# Nanobody side chains at a thioesterase surface

The binder covers a largely nonpolar helix face on its target, a thioesterase superfamily protein, along with neighboring strands and loops. All structures here are computed, and every statement about binding is a prediction from a modeled interface rather than a measurement.

Target: MDNGICEAVVKHDKKYDGIYESFHGGLLMTVADSISAFALLTLAGAEAKITTTDMNIRFLAACRTDVRAVARVIKHGRTLAPVAVDLYDMNNVHVAVAQVNYIILKPFNG

Starting nanobody (VHH): EVQLQASGGGLVQPGGSLRLSCAASGIDISTRDMSWYRQAPGKQREVVATISDFGMIIYQDSVEGRFTISRDMAKNTVYLQMNSLKPEDTAVYFCNAHKFGSRGDAYWGQGTQVTVSS

Computed backbone of the complex, before any changes:
């Protein structure tokens, strides 16, 4: 992770599979929310307080492998920061696309 | 009371290895994003590696392939294995426990000094 870009591979844990024996859509959303936060922190700084305001995700294909997630900060605004996330299976199939929007809060003491 | 006890720092030659430990008490690390940060003299604190509560692992580009973050749930401890150390890795290393989206829930450990020099 560096310069508003973050990439990770997340293992497919079959105990969380949905009814189609694929990577659960809710877990893909969780991946997108988490990786996008770290991408934003590379620009906003380690002590920045950020919170997700909203997100959307489109599921494009079933994912039956581990997932590769790529987050890119679209804009590091003073207060608002949208982050784009792309999710691929291990065969490079584009399985989901998301946008995660953040608000940047002032740091707390302590 | 939440405590994060970081240890394992020291002086090592270039190419050497160190293993940092972060023992947690007062929280269950399985419920938190656990991260290692570092701060070199005159620089801002930066994220080095993180492991999410669901097991997603992310590395800073400059350490990927050399550092490995892991956790032992039975010991409630997070590790950073640092191999192929370079002088640019010299910094104070901090353990952090946090949950994104929660105000005021971040916890920081005291730092442990890592010095890489000939």
């Amino acid at each position: 992770m560096d310069n508003g870009i973050c990439e990770a591979v997340v293992k497919h844990d079959k105990k969380y599979d949905g009814i189609y024996e694929s990577f659960h859509g809710g877990l893909l959303m969780t991946v997108a929310d988490s990786i996008s936060a770290f991408a934003l922190l590379t620009l906003a700084g380690a002590e920045a307080k950020i919170t997700t305001t909203d997100m959307n995700i489109r599921f494009l294909a079933a994912c039956r492998t581990d997932v590769r997630a790529v987050a890119r900060v679209i804009k590091h605004g003073r207060t608002l920061a949208p982050v784009a996330v792309d999710l691929y299976d291990m065969n490079n199939v584009h399985v989901a696309v998301a946008q995660v929007n953040y608000i940047i809060l002032k740091p707390f003491n302590g | 009371e939440v405590q994060l006890q970081a240890s394992g720092g020291g002086l090592v030659q270039p190419g050497g290895s160190l293993r940092l430990s972060c023992a947690a008490s007062g929280i269950d690390i399985s419920t938190r994003d656990m991260s290692w940060y570092r701060q070199a003299p005159g620089k801002q604190r930066e994220v080095v590696a993180t492991i999410s509560d669901f097991g997603m692992i992310i590395y800073q580009d400059s350490v990927e392939g050399r550092f490995t973050i892991s956790r032992d749930m039975a010991k409630n401890t997070v590790y950073l294995q640092m191999n192929s150390l370079k002088p640019e890795d010299t910094a104070v290393y901090f353990c952090n426990a946090h949950k994104f989206g929660s105000r005021g829930d971040a916890y920081w450990g005291q730092g442990t000094q890592v010095t890489v020099s000939s």

Numbering is sequential along each chain and follows no antibody scheme. Each variant makes one swap in the incumbent, the best design so far.

## 1. D33N

D33N is predicted to be strongly favorable and is carried forward. In CDR1, aspartate only grazes target S34 and F38, whereas asparagine rests against F38. Further off, binder G101 and S102 gain backbone hydrogen bonds to target I50 and K49, respectively. Binder M56 also reaches target F38, while binder F54 loses target V10. Removing a charge beside an aromatic ring plausibly makes burial cheaper and lets the loops settle.

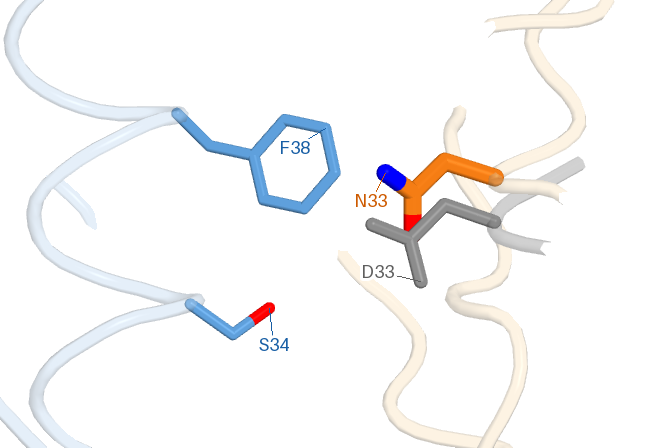
D33N near target S34 and F38, with the old side chain gray, the new one orange and target residues blue. The close-ups each come from a single predicted structure, whose polar contacts are dashed; the text follows the consensus of the predictions, so the two can differ.

## 2. I58Y

With I58Y, predicted recognition of the target deteriorates sharply. The CDR2 isoleucine lies against target M1 and F38. Tyrosine keeps both, adds C6, A8 and I35, and hydrogen-bonds to S34 and the I35 backbone. However, binder M56 trades target A8 and I35 for V31, which binder F54 loses. The bulky ring seems to gain its contacts by displacing well-seated neighbors.

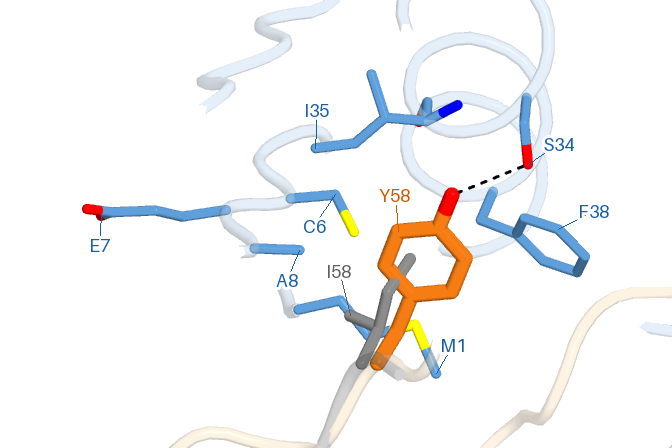
I58Y with target M1, C6, A8, S34, I35 and F38.

## 3. H98R

The H98R variant is predicted to bind more strongly than the incumbent and replaces it. Histidine in CDR3 touches target F38; arginine instead lies along L41 and hydrogen-bonds to the A46 backbone. Binder W108 gains a hydrogen bond to target E47, while binder M56 leaves target F38. Arginine probably suits this spot because its long stem covers nonpolar surface while its tip reaches a backbone carbonyl.

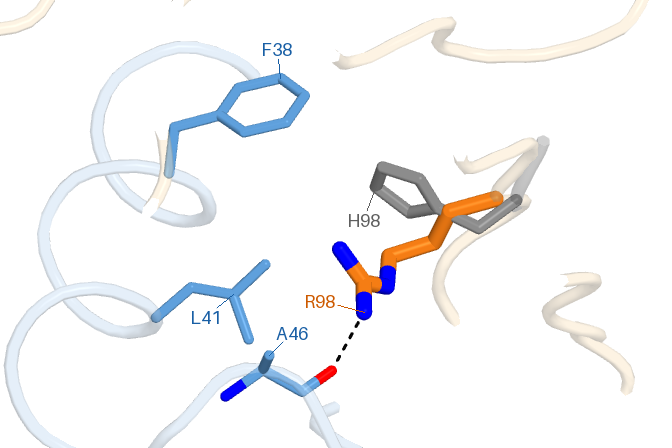
H98R with target F38, L41 and A46.

## 4. S52D

Carrying S52D, the binder is expected to bind worse than the incumbent. The CDR2 serine just brushes target S34, while aspartate hydrogen-bonds to it and meets F38. Stripping water from the larger polar group may cost more than the bond returns.

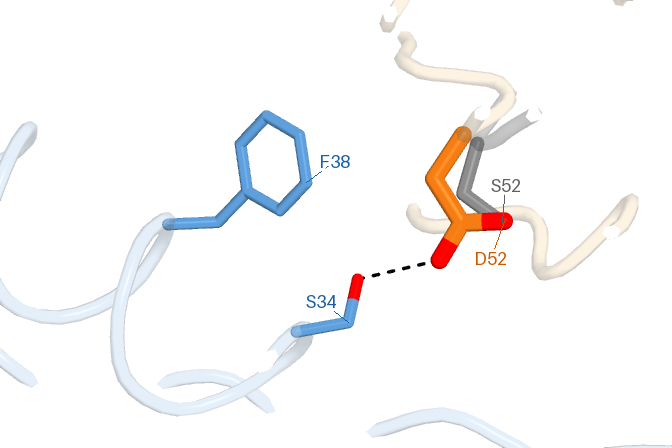
S52D with target S34 and F38.

## 5. F100I

F100I is computed to be unfavorable. The CDR3 phenylalanine spans target A37, F38, L41 and I50, but isoleucine retains only A37. The shorter, branched side chain is still hydrophobic, yet apparently cannot fill the space between helix and strand.

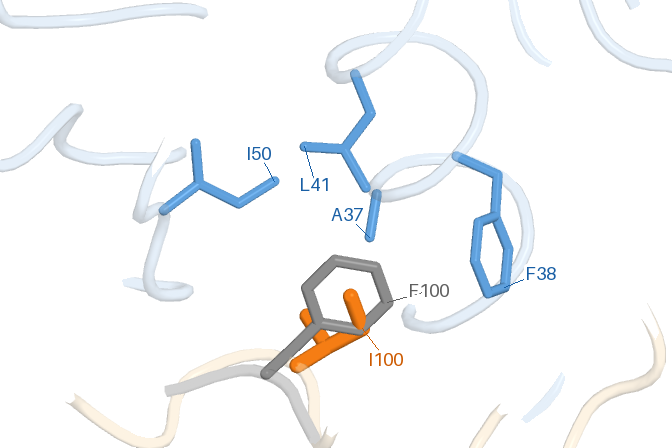
F100I with target A37, F38, L41 and I50.

## 6. S102L

With S102L, modeled recognition continues essentially unaltered, so the incumbent stays. Both CDR3 residues make a backbone hydrogen bond with target K49, and leucine adds contact with T51. The bond probably matters more than the extra side-chain surface.

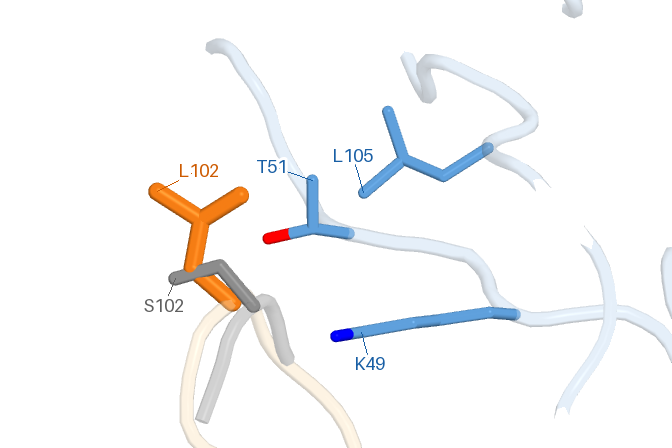
S102L with target K49, T51 and L105.

## 7. D105R

The D105R variant is about level with the incumbent in predicted binding and is not kept. Aspartate in CDR3 skims target F108, and arginine finds no lasting partner. Tolerance of a charge reversal suggests a position facing mostly solvent.

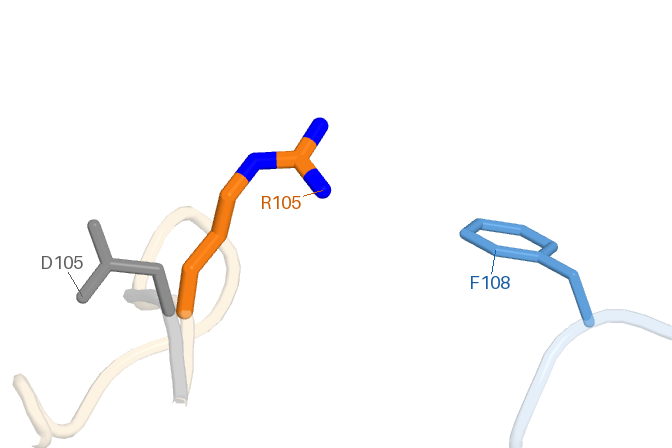
D105R with target F108.

## 8. Y59F

Carrying Y59F, the binder is predicted to bind like the incumbent, which stays. This CDR2 position hydrogen-bonds to target M1, backbone to backbone, with either residue. That bond does not use the tyrosine hydroxyl, which likely explains the tolerance.

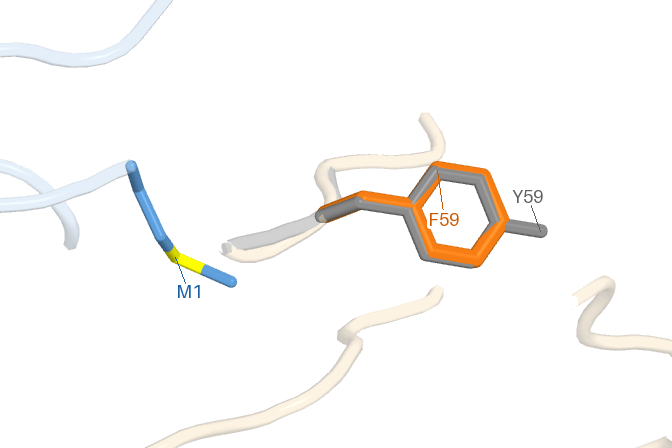
Y59F with target M1.

## 9. F54N

F54N is modeled as unfavorable. The CDR2 ring covers T30, V31 and S34 on the target helix, whereas asparagine makes only glancing contact with T30 and S34. A small amide presumably cannot replace that broad nonpolar face.

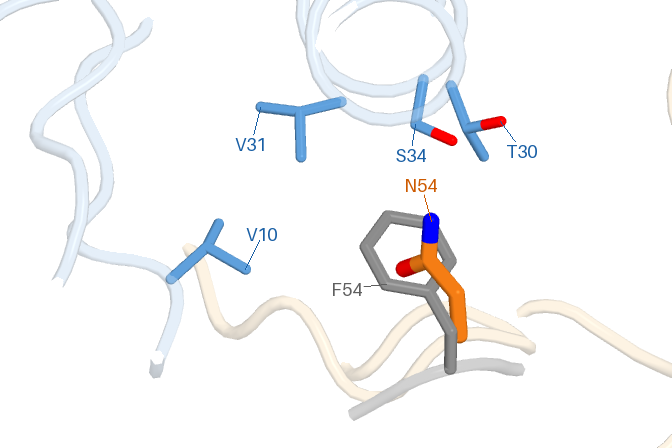
F54N with target V10, T30, V31 and S34.

## 10. D105V

With D105V, recognition is expected to remain much the same, and the swap is set aside. Valine gives up aspartate's faint touch on target F108 and forms nothing steady. Acidic, basic and nonpolar residues fare alike, suggesting that this CDR3 side chain contributes little.

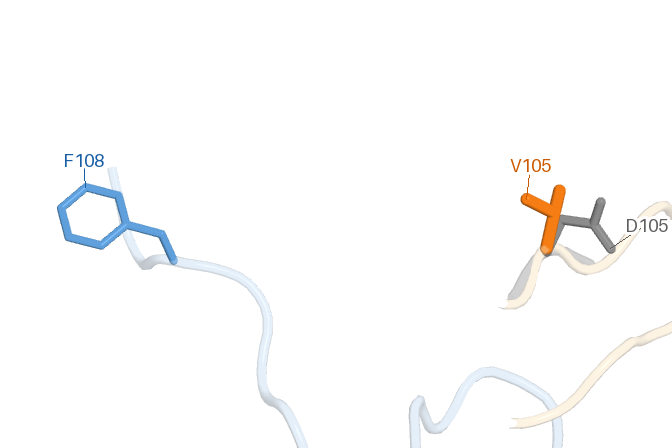
D105V with target F108.

## 11. S102G

The S102G variant is predicted to be a far weaker binder than the incumbent. Glycine loses the backbone hydrogen bond with target K49 and merely grazes I50. Binder F100 also leaves target A37, F38 and L41 for T30, while binder M56 picks up target F38. Since leucine is tolerated here, the likely cause is glycine's backbone freedom, which could let CDR3 slip out of place.

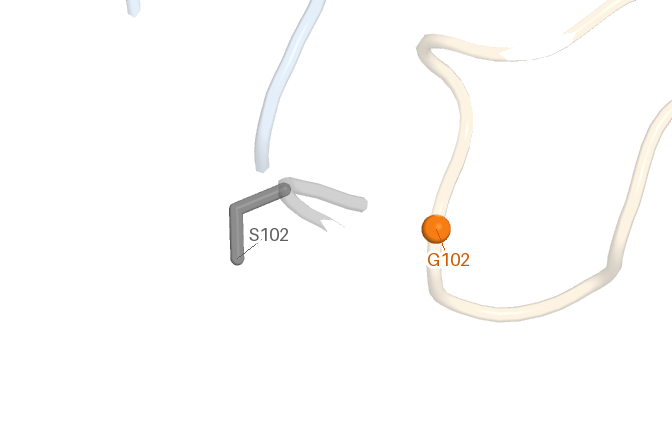
S102G, with the old binder laid onto the new pose and no target residue close enough to draw.

## 12. I57L

Carrying I57L, the binder is computed to bind much like the incumbent, so isoleucine stays. Either isomer sits at the fringe of target A8, and moving the branch point of this CDR2 side chain appears to matter little.

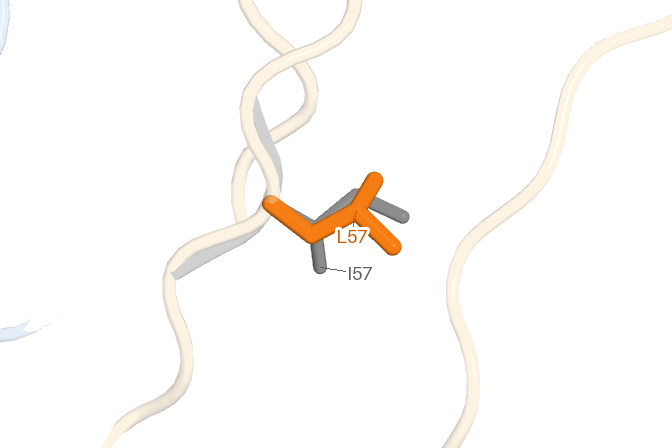
I57L, with no target residue close enough to draw.

## 13. M56I

M56I is predicted to be unfavorable. The CDR2 methionine nestles among target A8, V10, S34 and I35; isoleucine keeps only V10 and adds V31. Binder F54 also exchanges target V31 and S34 for L27. A flexible, unbranched chain probably fits between strand and helix, where a branched one disturbs its neighbor.

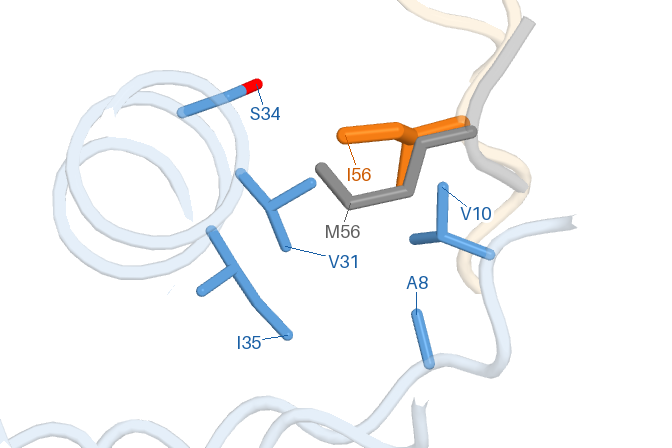
M56I with target A8, V10, V31, S34 and I35.

## 14. S52N

With S52N, predicted recognition deteriorates. Like aspartate, asparagine turns serine's light touch on target S34 into a hydrogen bond. Because it is neutral, charge alone cannot explain both losses. Extra bulk or the cost of burying a larger polar group could, though the contacts do not settle this.

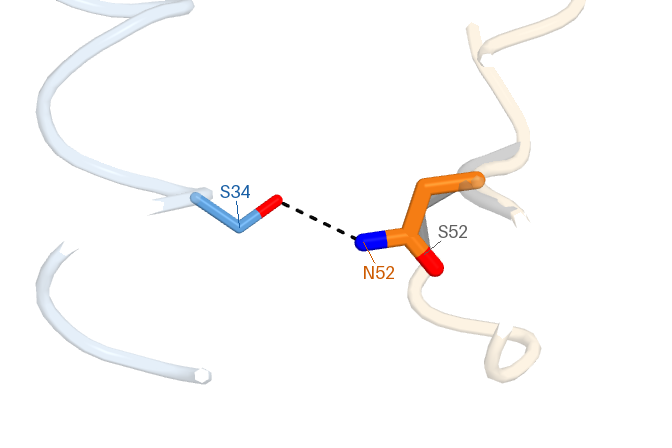
S52N with target S34.

## 15. F54S

The F54S variant is a weaker binder than the incumbent in the prediction. Serine loses the ring's hold on target T30, V31 and S34, and a new contact between binder M56 and target F38 does not compensate. As with asparagine, lost nonpolar coverage is the likely cause.

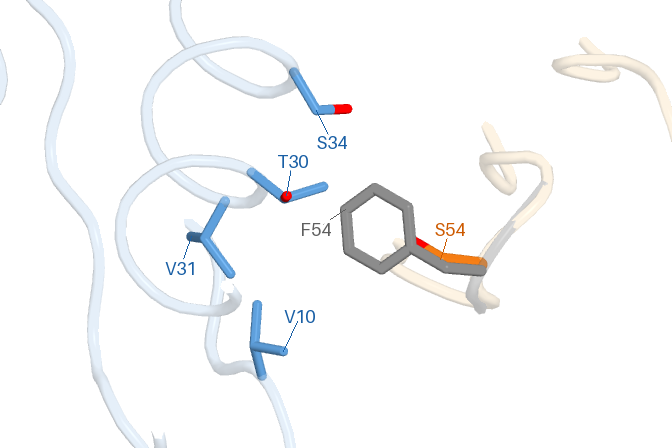
F54S with target V10, T30, V31 and S34.

## 16. A106N

Carrying A106N, the binder is predicted to bind better than the incumbent, and the swap is kept. Alanine in CDR3 touches target F108. Asparagine preserves that contact and adds hydrogen bonds to target E47 and the A46 backbone. Its amide appears to satisfy polar groups on this loop without displacing other contacts.

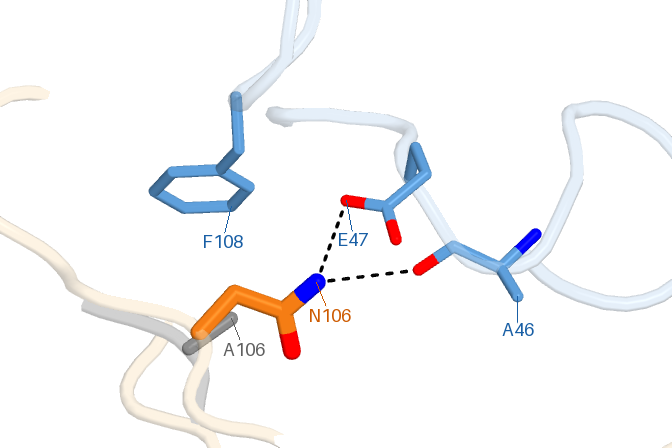
A106N with target A46, E47 and F108.

## What the target wants from a binder

The best design combines D33N, H98R and A106N. It is predicted to bind far better than the start, and its interface is modeled with confidence.

Final sequence: EVQLQASGGGLVQPGGSLRLSCAASGIDISTRNMSWYRQAPGKQREVVATISDFGMIIYQDSVEGRFTISRDMAKNTVYLQMNSLKPEDTAVYFCNARKFGSRGDNYWGQGTQVTVSS

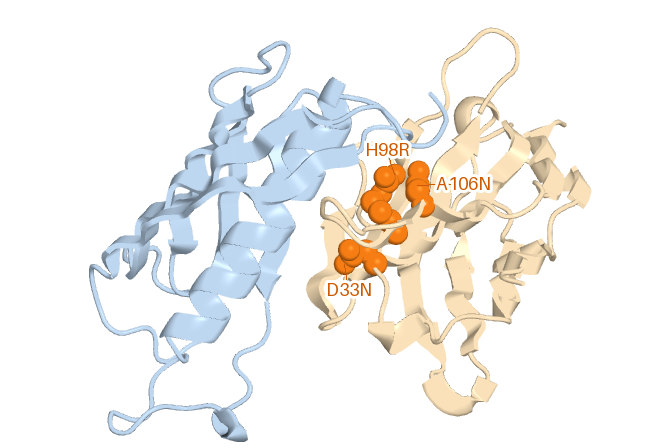
The final complex, with the target pale blue, the binder pale orange and the side chains changed by D33N, H98R and A106N as orange spheres.

The predictions favor a closely fitted nonpolar cover over the target helix and adjacent strands: aromatic rings at binder F54 and F100, flexible methionine at 56 and compact isoleucine at 58. Nearby, they prefer neutral asparagine at binder position 33 and small serine at 52.

Around that core, they favor hydrogen bonds from binder R98, N106 and W108 to the target's A46–A48 loop, and backbone bonds from binder G101 and S102 to target I50 and K49. Binder positions 57, 59 and 105 tolerate the swaps tried.

The models disfavor glycine at binder position 102, tyrosine at 58, a branched replacement at 56, smaller residues at 54 or 100, and larger polar ones at 52. Every swap that adds a hydrogen bond to target S34 fares worse, so a new bond is best judged together with its likely burial cost and its effect on neighboring contacts.